# Fitting a minibinder to a spider MATH domain

The target, a MATH domain-containing protein from Araneidae: MAYIDDQPLPVEIDGENCHEVEFNFTLLDYHDVETVGYTKEHKIKCRTLKTEWSVWLIFQKQDPDISCIINICRTDVKETTVTASFGLTIHNPVNLEFKEIATFPETEVERNWNFKQTVRPVVPAGNAVLLDGGNLSVKFCLKVAGCH

The starting binder, 74 residues long: MFRIFFTPEEMEEIAELLDKFLEELEKLKEEKGVGDDDDGLNEVFFEIYRKYKEDELFHIAYMMFWMNYIEENQ

Structure prediction before any mutation:
Amino acid sequence: MAYIDDQPLPVEIDGENCHEVEFNFTLLDYHDVETVGYTKEHKIKCRTLKTEWSVWLIFQKQDPDISCIINICRTDVKETTVTASFGLTIHNPVNLEFKEIATFPETEVERNWNFKQTVRPVVPAGNAVLLDGGNLSVKFCLKVAGCH
Amino acid sequence: MFRIFFTPEEMEEIAELLDKFLEELEKLKEEKGVGDDDDGLNEVFFEIYRKYKEDELFHIAYMMFWMNYIEENQ
């Protein structure tokens, strides 16, 4: 049975005009996935506009594949529009192989913004090198700009 | 945060929490006269979602809702 173990806190990096947030986790026993999800609530540490985000990454078996549903929401009540982009990367920390499996280009994001996309398959055929003993390390990066 | 296994009592609390969330959603939808397809539904969803999003058990309940929805729409 697949599960998510190792939940380091999200890492926020302040740029000159943006904030980047990295969400990292490891999915254990990737080939045994039925349904397992990662979720996190994060408040951007901006001095002027602290937007709030819900991150949902749901991995599910869709034979012969494992898919991931990406659901990102902006949940704060502030009327100010920001810009946001994000990317989903899988990697093997032992051999340093990696692959960006989804990207969302910079776009305007208003309050109550909801985004959903399915990635199928998460690990493409012929890419078993991305797994570390059947475990999948995942990085989701959210970039928020235009908030100051 | 996930736990994979829950007691029968915890499963009952999770189910009740999901039911309460869905009930509040439908009630507010009716109060505002909102249909299933318009922008007002999005506002209603987020108004209720914000009340629950910080509850760890809610995240589990919502995940289970996704699982049942996916199975019904395969």

The site lies mostly on the target's strands. Target Trp56, Ile58, Ile69 and Cys73 offer nonpolar surface, alongside polar or charged residues such as Glu41, Asn71, Asn114 and Lys116. Target loops add Thr75, Arg111 and Asn112. The binder meets this site mainly with helices 2 and 3.

Every verdict on binding here comes from a calculation on a predicted structure, so neither structures nor outcomes are measured. Mutations are always in the binder, and each variant is built from the best design so far and compared with it.

## Helices 2 and 3 across the strands

Does the Glu43→Leu, Phe46→Val, Met67→Ile variant bind the target more tightly than the starting design does?

Prediction: Yes, far more tightly. In helix 2, Leu43 gives up a salt bridge to target Arg111 and a hydrogen bond to Asn112. Val46 still rests against target Cys73, Thr75 and Asn112 but releases Asn114, which binder Asn42 and Phe45 now engage. In helix 3, Ile67 reaches target Ile58 and Gln60 as well as Thr35, and elsewhere binder Asp38 gains a salt bridge to target Lys116. Compact, branched side chains may seat the helices better, though no single mutation can take the credit. All three carry forward.

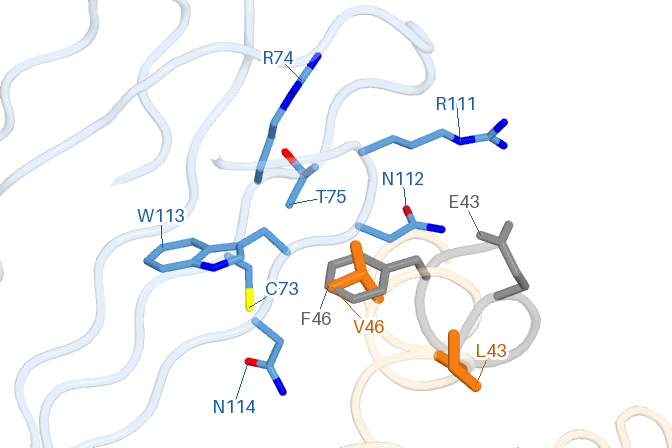
Phe46→Val and Glu43→Leu near target Cys73, Arg111 and Asn112, with old side chains gray, new ones orange and target residues blue. These views use one predicted model apiece and draw its polar contacts as dashes; the discussion ignores those that don't recur across predictions.

Does the Phe5→Asn, Ile67→Met variant lose affinity for the target?

Prediction: Yes, a great deal, and no reliable bound structure emerges. Binder Phe5, in a loop, has no lasting target contact, so suspicion falls on undoing Ile67's fit against target Ile58 and Gln60.

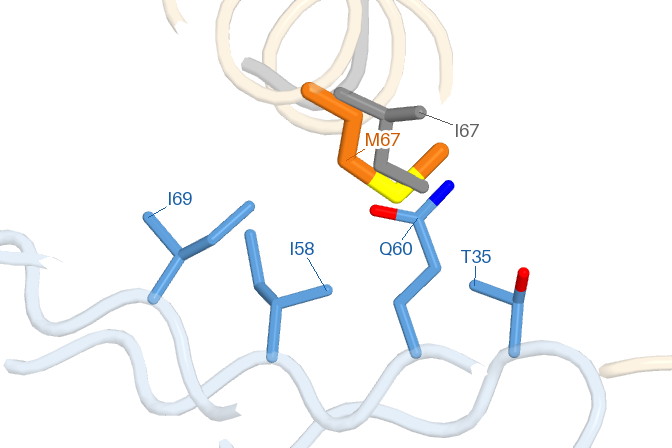
Ile67→Met beside target Thr35, Ile58 and Gln60.

Is binding lower or higher after Tyr49→Phe, Trp66→Phe and Glu71→Asp?

Prediction: Much lower, with the binder's placement uncertain. Binder Tyr49 in helix 2 hydrogen-bonds to target Glu41, Ser54 and Trp56, and binder Trp66 in helix 3 to target Asn71. Phenylalanine keeps an aromatic ring but lacks either polar group, a plausible cause. Binder Glu71 only grazes target Gln60.

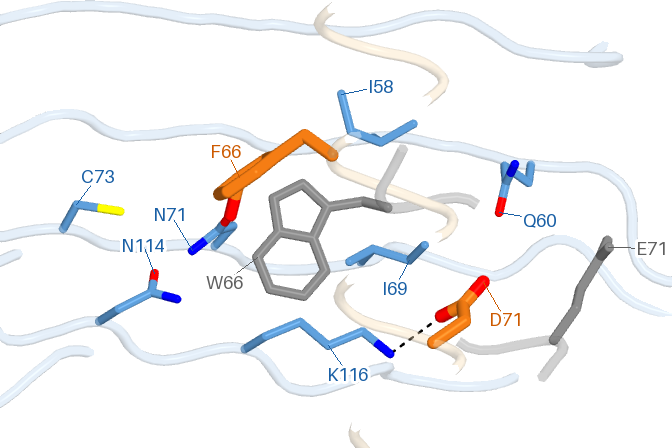
Trp66→Phe and Glu71→Asp with target Ile58, Gln60, Asn71 and Lys116.

What's the binding outcome of Tyr49→Leu, Arg50→Lys and Ile67→Val?

Prediction: A large reduction, with no trustworthy complex to inspect. Leu49 cannot make the tyrosine's hydrogen bonds, Lys50 may miss the arginine's bonds to target Asn112 and the Thr75 backbone, and Val67 offers less packing surface. Any of these could contribute.

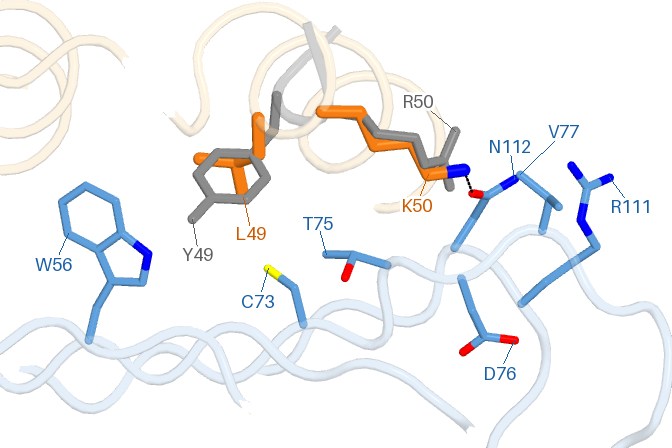
Arg50→Lys and Tyr49→Leu near target Trp56, Thr75 and Asn112.

Do Met1→Asn, His59→Leu and Ile67→His make this binder stickier to the target?

Prediction: No, far less sticky, and its position is unresolved. Binder Met1 merely brushes the target's N-terminal stretch, while binder His59 lies against target Trp56. A polar ring at position 67 may be a poor partner for target Ile58, but its effect is not isolated.

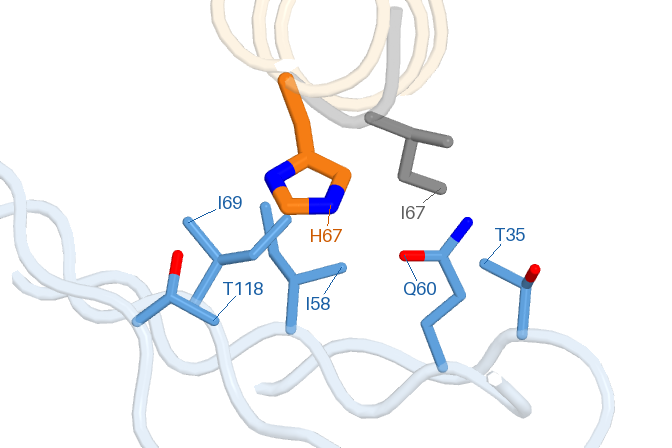
Ile67→His, overlaid on the earlier design's pose, near target Thr35, Ile58 and Gln60.

Does the Tyr49→Glu, Tyr62→Ile, Tyr69→His variant bind more tightly than the best design so far?

Prediction: No, far less tightly, and it finds no convincing fit. Glu49 would bring negative charge toward target Glu41, which may repel it. Ile62 also removes a ring lying on target Trp56 and a hydrogen bond to Asn71, while His69 shrinks the ring against target Lys116.

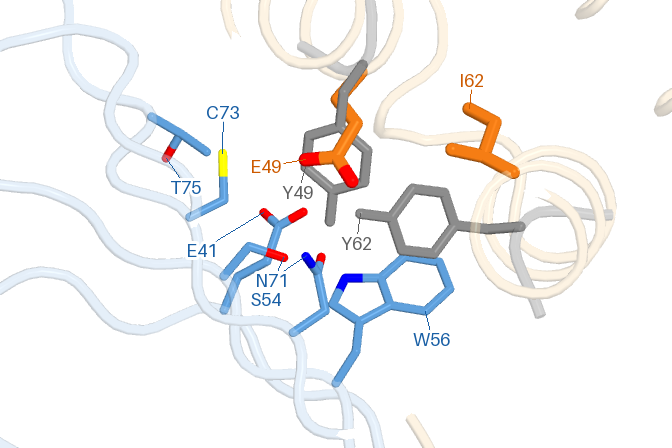
Tyr49→Glu and Tyr62→Ile around target Glu41, Trp56 and Asn71.

Does the Glu10→Gln, Ile70→Val variant lose affinity?

Prediction: Yes, heavily, leaving no dependable model of the complex. Binder Glu10 in helix 1 makes no regular target contact, whereas Ile70 leans on target Ile69 and Lys116. Trimming it may loosen that packing, though the contacts hardly explain so large a loss.

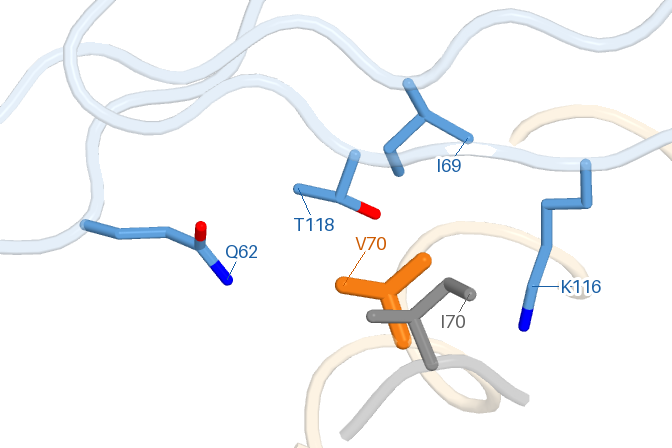
Ile70→Val beside target Ile69 and Lys116.

Is binding lower or higher after Val46→Asn, Met63→Asn and Ile67→Val?

Prediction: Far lower, and the bound arrangement is in doubt. Binder Val46 covers target Cys73, and binder Met63 in helix 3 covers target Trp56 and Ile58. Amides are costly to bury without hydrogen-bond partners, so they probably suit these spots poorly. The shorter Val67 may add to the loss.

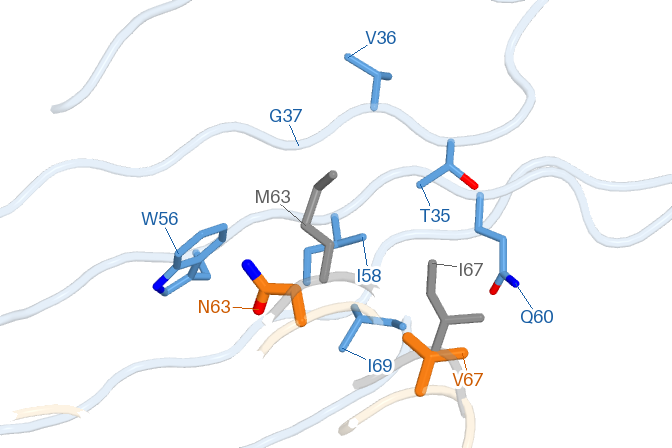
Met63→Asn and Ile67→Val, placed on the earlier design's pose, by target Thr35, Trp56 and Ile58.

What's the binding outcome of Phe45→Val, Tyr49→Ser and Arg50→Glu?

Prediction: A steep reduction, without a credible docking. Helix 2 loses the Phe45 ring that meets target Cys73 and Asn114, and its charge at position 50 is reversed. Ser49 retains a hydroxyl but is probably too short to reach the tyrosine's partners.

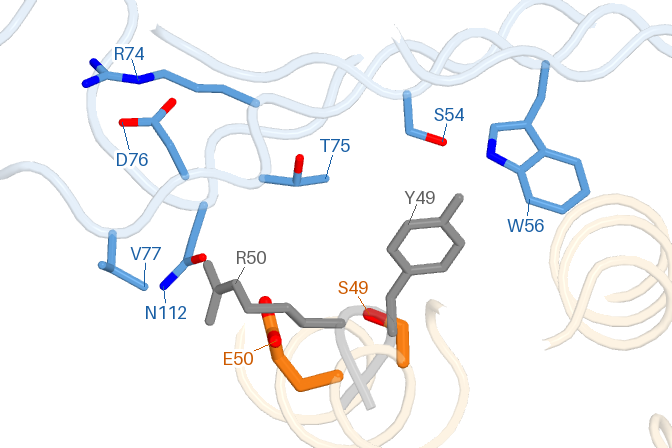
Arg50→Glu and Tyr49→Ser with target Ser54, Trp56, Thr75 and Asn112.

Do Phe2→Val and Met63→Leu make the binder stickier?

Prediction: No, much less sticky, and its new contacts cannot be read reliably. Binder Phe2, in a loop, only skims target Gly37. Leu63 remains nonpolar, so if it is responsible, shape is the likely issue: flexible, unbranched methionine may fit better against target Trp56 and Ile58.

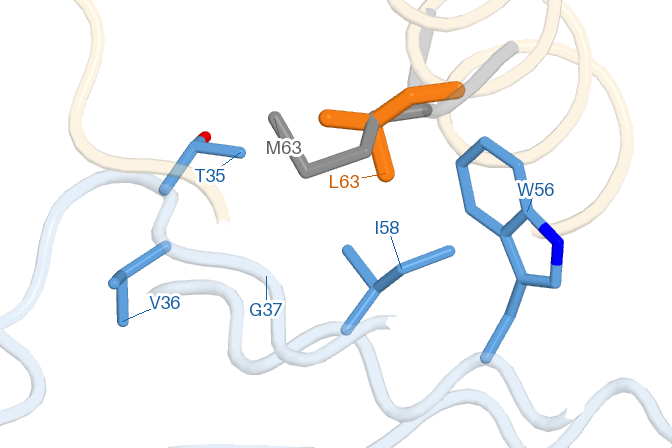
Met63→Leu next to target Trp56 and Ile58.

## Around the target's Thr75 and Asn112 loops

Does the Val46→Tyr, Arg50→Tyr, His59→Gln variant bind more tightly than the best design so far?

Prediction: No, much less tightly, with no well-defined complex. Two bulky rings may crowd target Thr75 and Asn112, which binder Val46 and Arg50 both contact. Gln59 also replaces a ring resting on target Trp56.

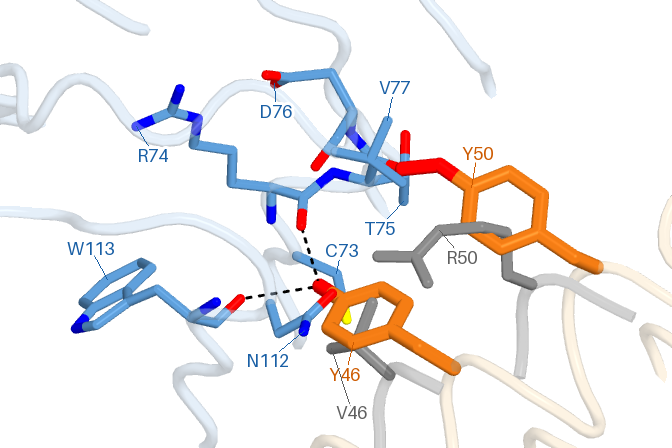
Val46→Tyr and Arg50→Tyr near target Cys73, Thr75 and Asn112.

Does the Glu47→Asn, Met63→Phe, Ile70→Tyr variant lose affinity?

Prediction: Yes, much affinity is lost, and where it sits is unclear. Binder Glu47 has only glancing contact with target Arg111 and Asn112. The likelier trouble is in helix 3, where rigid rings may not fit the spaces beside target Trp56, Ile58 and Ile69.

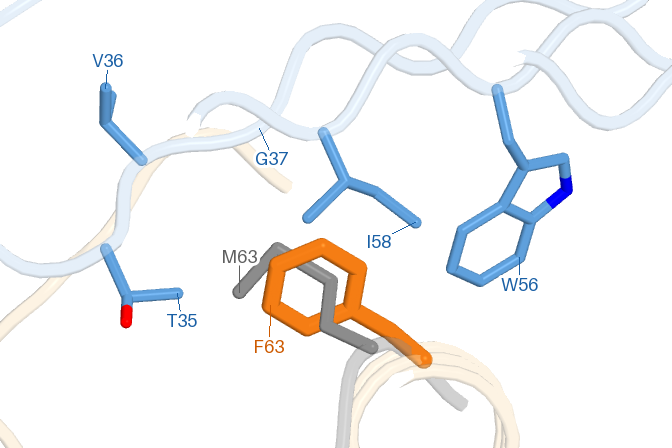
Met63→Phe facing target Thr35, Trp56 and Ile58.

Is binding lower or higher after Phe2→Tyr and Val46→Phe?

Prediction: Lower by a wide margin, with no secure placement. Binder Phe2 is peripheral here, which points toward position 46. As with tyrosine, a large ring may keep helix 2 from settling against target Cys73 and Thr75 the way valine allows.

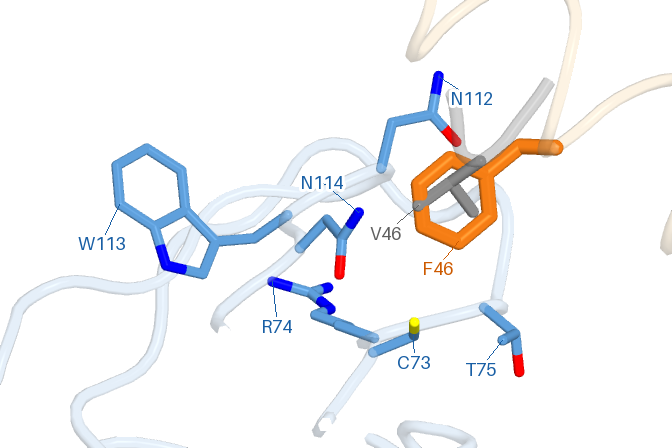
Val46→Phe beside target Cys73, Thr75 and Asn112.

What's the binding outcome of Phe6→Tyr, Glu47→Asp and Ile48→Val?

Prediction: An improvement. Where binder Glu47 only grazes the loop, Asp47 hydrogen-bonds to target Asn112, perhaps because the shorter chain holds its carboxylate at a better distance. Binder positions 6 and 48 have no stable target contact before or after, but could act indirectly. All three mutations join the best design so far.

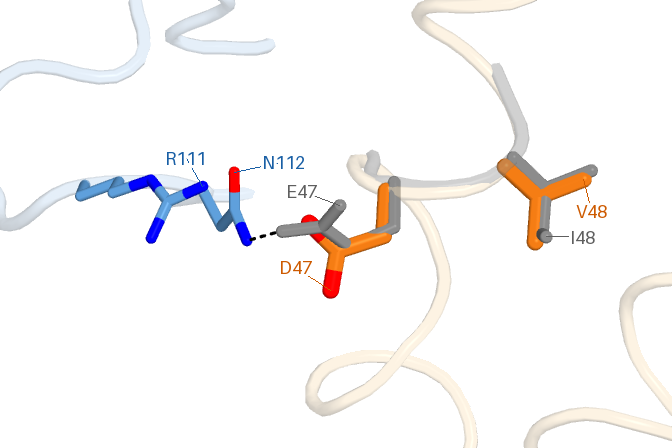
Glu47→Asp and Ile48→Val with target Arg111 and Asn112.

Do Val46→Phe, Ile67→Met and Glu71→Ala make the binder stickier?

Prediction: No, far less sticky. Phe46 regains target Asn114, but Met67 keeps only target Thr35, letting go of Ile58 and Gln60. Ala71 loses a hydrogen bond to target Gln60, and the salt bridge from binder Asp38 to target Lys116 disappears. The contacts resemble those of the starting design, suggesting that Val46 and Ile67 help set how the whole binder sits.

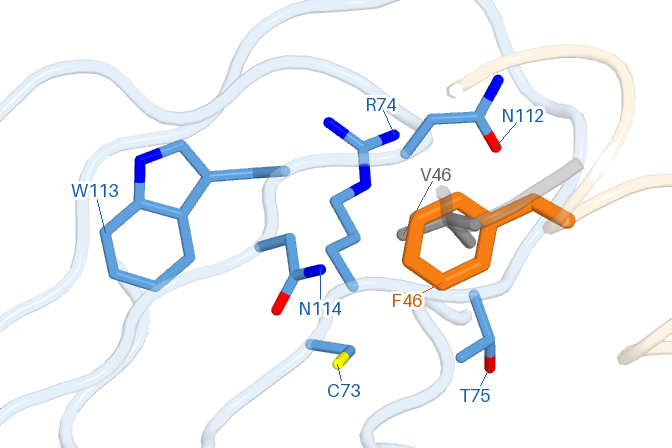
Val46→Phe among target Cys73, Thr75, Asn112 and Asn114.

Does the Phe45→Leu, Arg50→Ser variant bind more tightly than the best design so far?

Prediction: Yes, more tightly. Leu45 keeps target Asn114 but leaves Cys73. Ser50 just brushes target Thr75, giving up the arginine's hydrogen bonds and its contact with target Val77, but also removing a positive charge near target Arg111. Binder Tyr49 now packs against target Trp56 and binder Phe2 against target Tyr38, while binder Ile67 leaves target Thr35.

Less repulsion or less crowding may outweigh the lost contacts. The result also cautions against blaming earlier losses on the removal of binder Arg50. Both mutations carry forward.

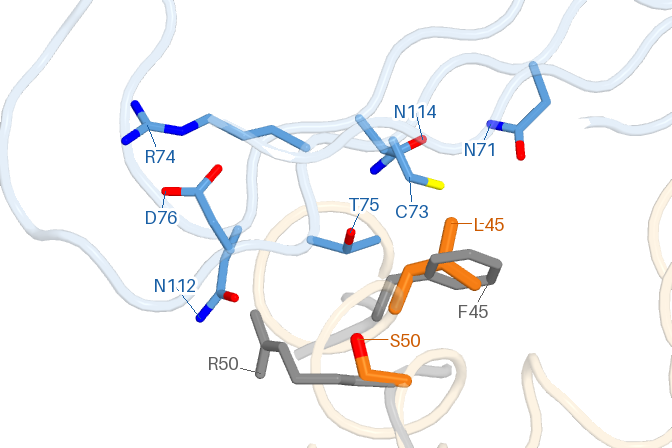
Arg50→Ser and Phe45→Leu near target Cys73, Thr75 and Asn114.

## Near the target's Lys116 and Glu41

Does the Trp66→Ile, Tyr69→Arg variant lose affinity?

Prediction: Yes, affinity is lost. Ile66 still meets target Ile58 and Ile69 but no longer bonds to Asn71 or reaches Lys116. Arg69 replaces ring packing on that lysine with a like charge, and binder Asp38 loses its salt bridge to it. New contacts, including a salt bridge from binder Asp47 to target Arg111, apparently do not compensate.

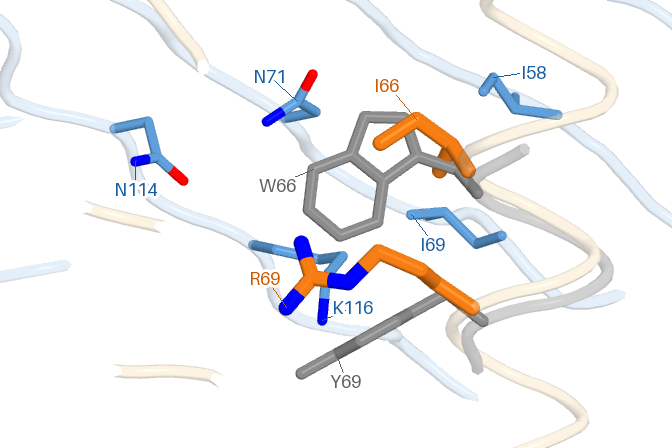
Trp66→Ile and Tyr69→Arg by target Ile58, Ile69, Asn71 and Lys116.

Is binding lower or higher after Leu45→Tyr, Lys53→Asp and Ile70→Phe?

Prediction: Far lower, and the complex is too uncertain to interpret. Binder Lys53, in the loop after helix 2, forms a salt bridge with target Glu41, so aspartate probably turns attraction into repulsion. The new rings may also crowd target Asn114 and Ile69.

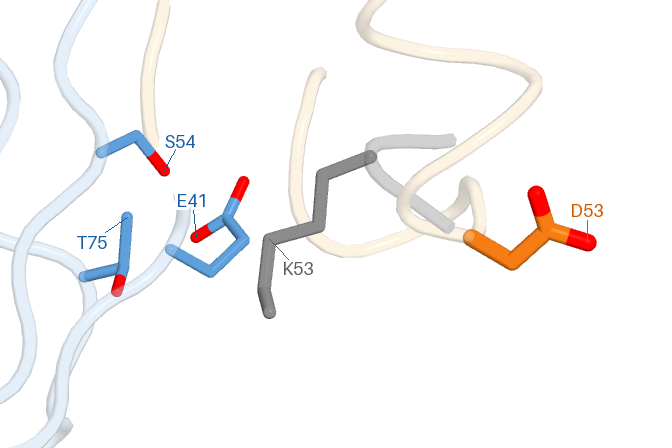
Lys53→Asp, superimposed on the earlier design's pose, with target Glu41, Ser54 and Thr75.

## The interface as a whole

The best design overall is the variant that adds Phe45→Leu and Arg50→Ser, and it is predicted to bind far better than the start. It also carries Phe6→Tyr, Glu43→Leu, Phe46→Val, Glu47→Asp, Ile48→Val and Met67→Ile.

Its sequence: MFRIFYTPEEMEEIAELLDKFLEELEKLKEEKGVGDDDDGLNLVLVDVYSKYKEDELFHIAYMMFWINYIEENQ

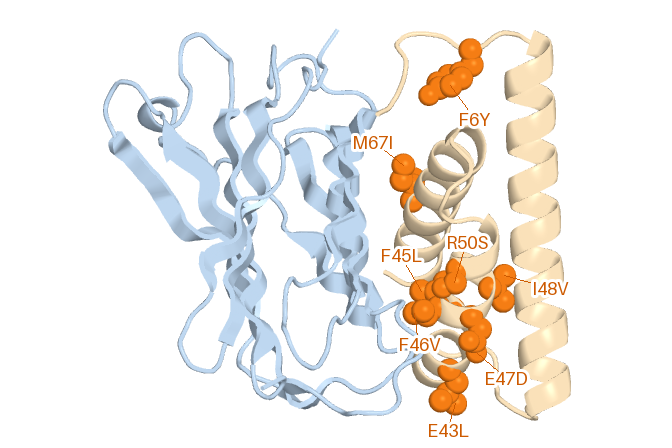
The whole final complex, with the target pale blue, the binder pale orange and side chains that differ from the start as orange spheres.

Because every variant combines mutations, the target's preferences at single positions are inferences. The predictions favor aromatic residues that both pack and hydrogen-bond: binder Tyr49 at target Glu41, Ser54 and Trp56, and binder Tyr62 and Trp66 at target Asn71. Around these they favor closely sized nonpolar side chains, with binder Val46 on target Cys73 and Thr75, binder Met63 and Ile67 on target Ile58, and binder Ile70 on target Ile69.

Among the polar contacts, they favor binder Asp38 and Tyr69 by target Lys116, binder Lys53 by target Glu41, and binder Asp47 by target Asn112. Binder Asn42 and Leu45 meet target Asn114, accompanied by a small, neutral serine at binder position 50.

The predictions disfavor variants that put large rings at binder positions 46, 63 or 70, place polar residues at 46, 63 or 67, shorten either isoleucine, or remove the hydrogen-bonding aromatics. They also argue against like charges beside target Glu41, Arg111 and Lys116.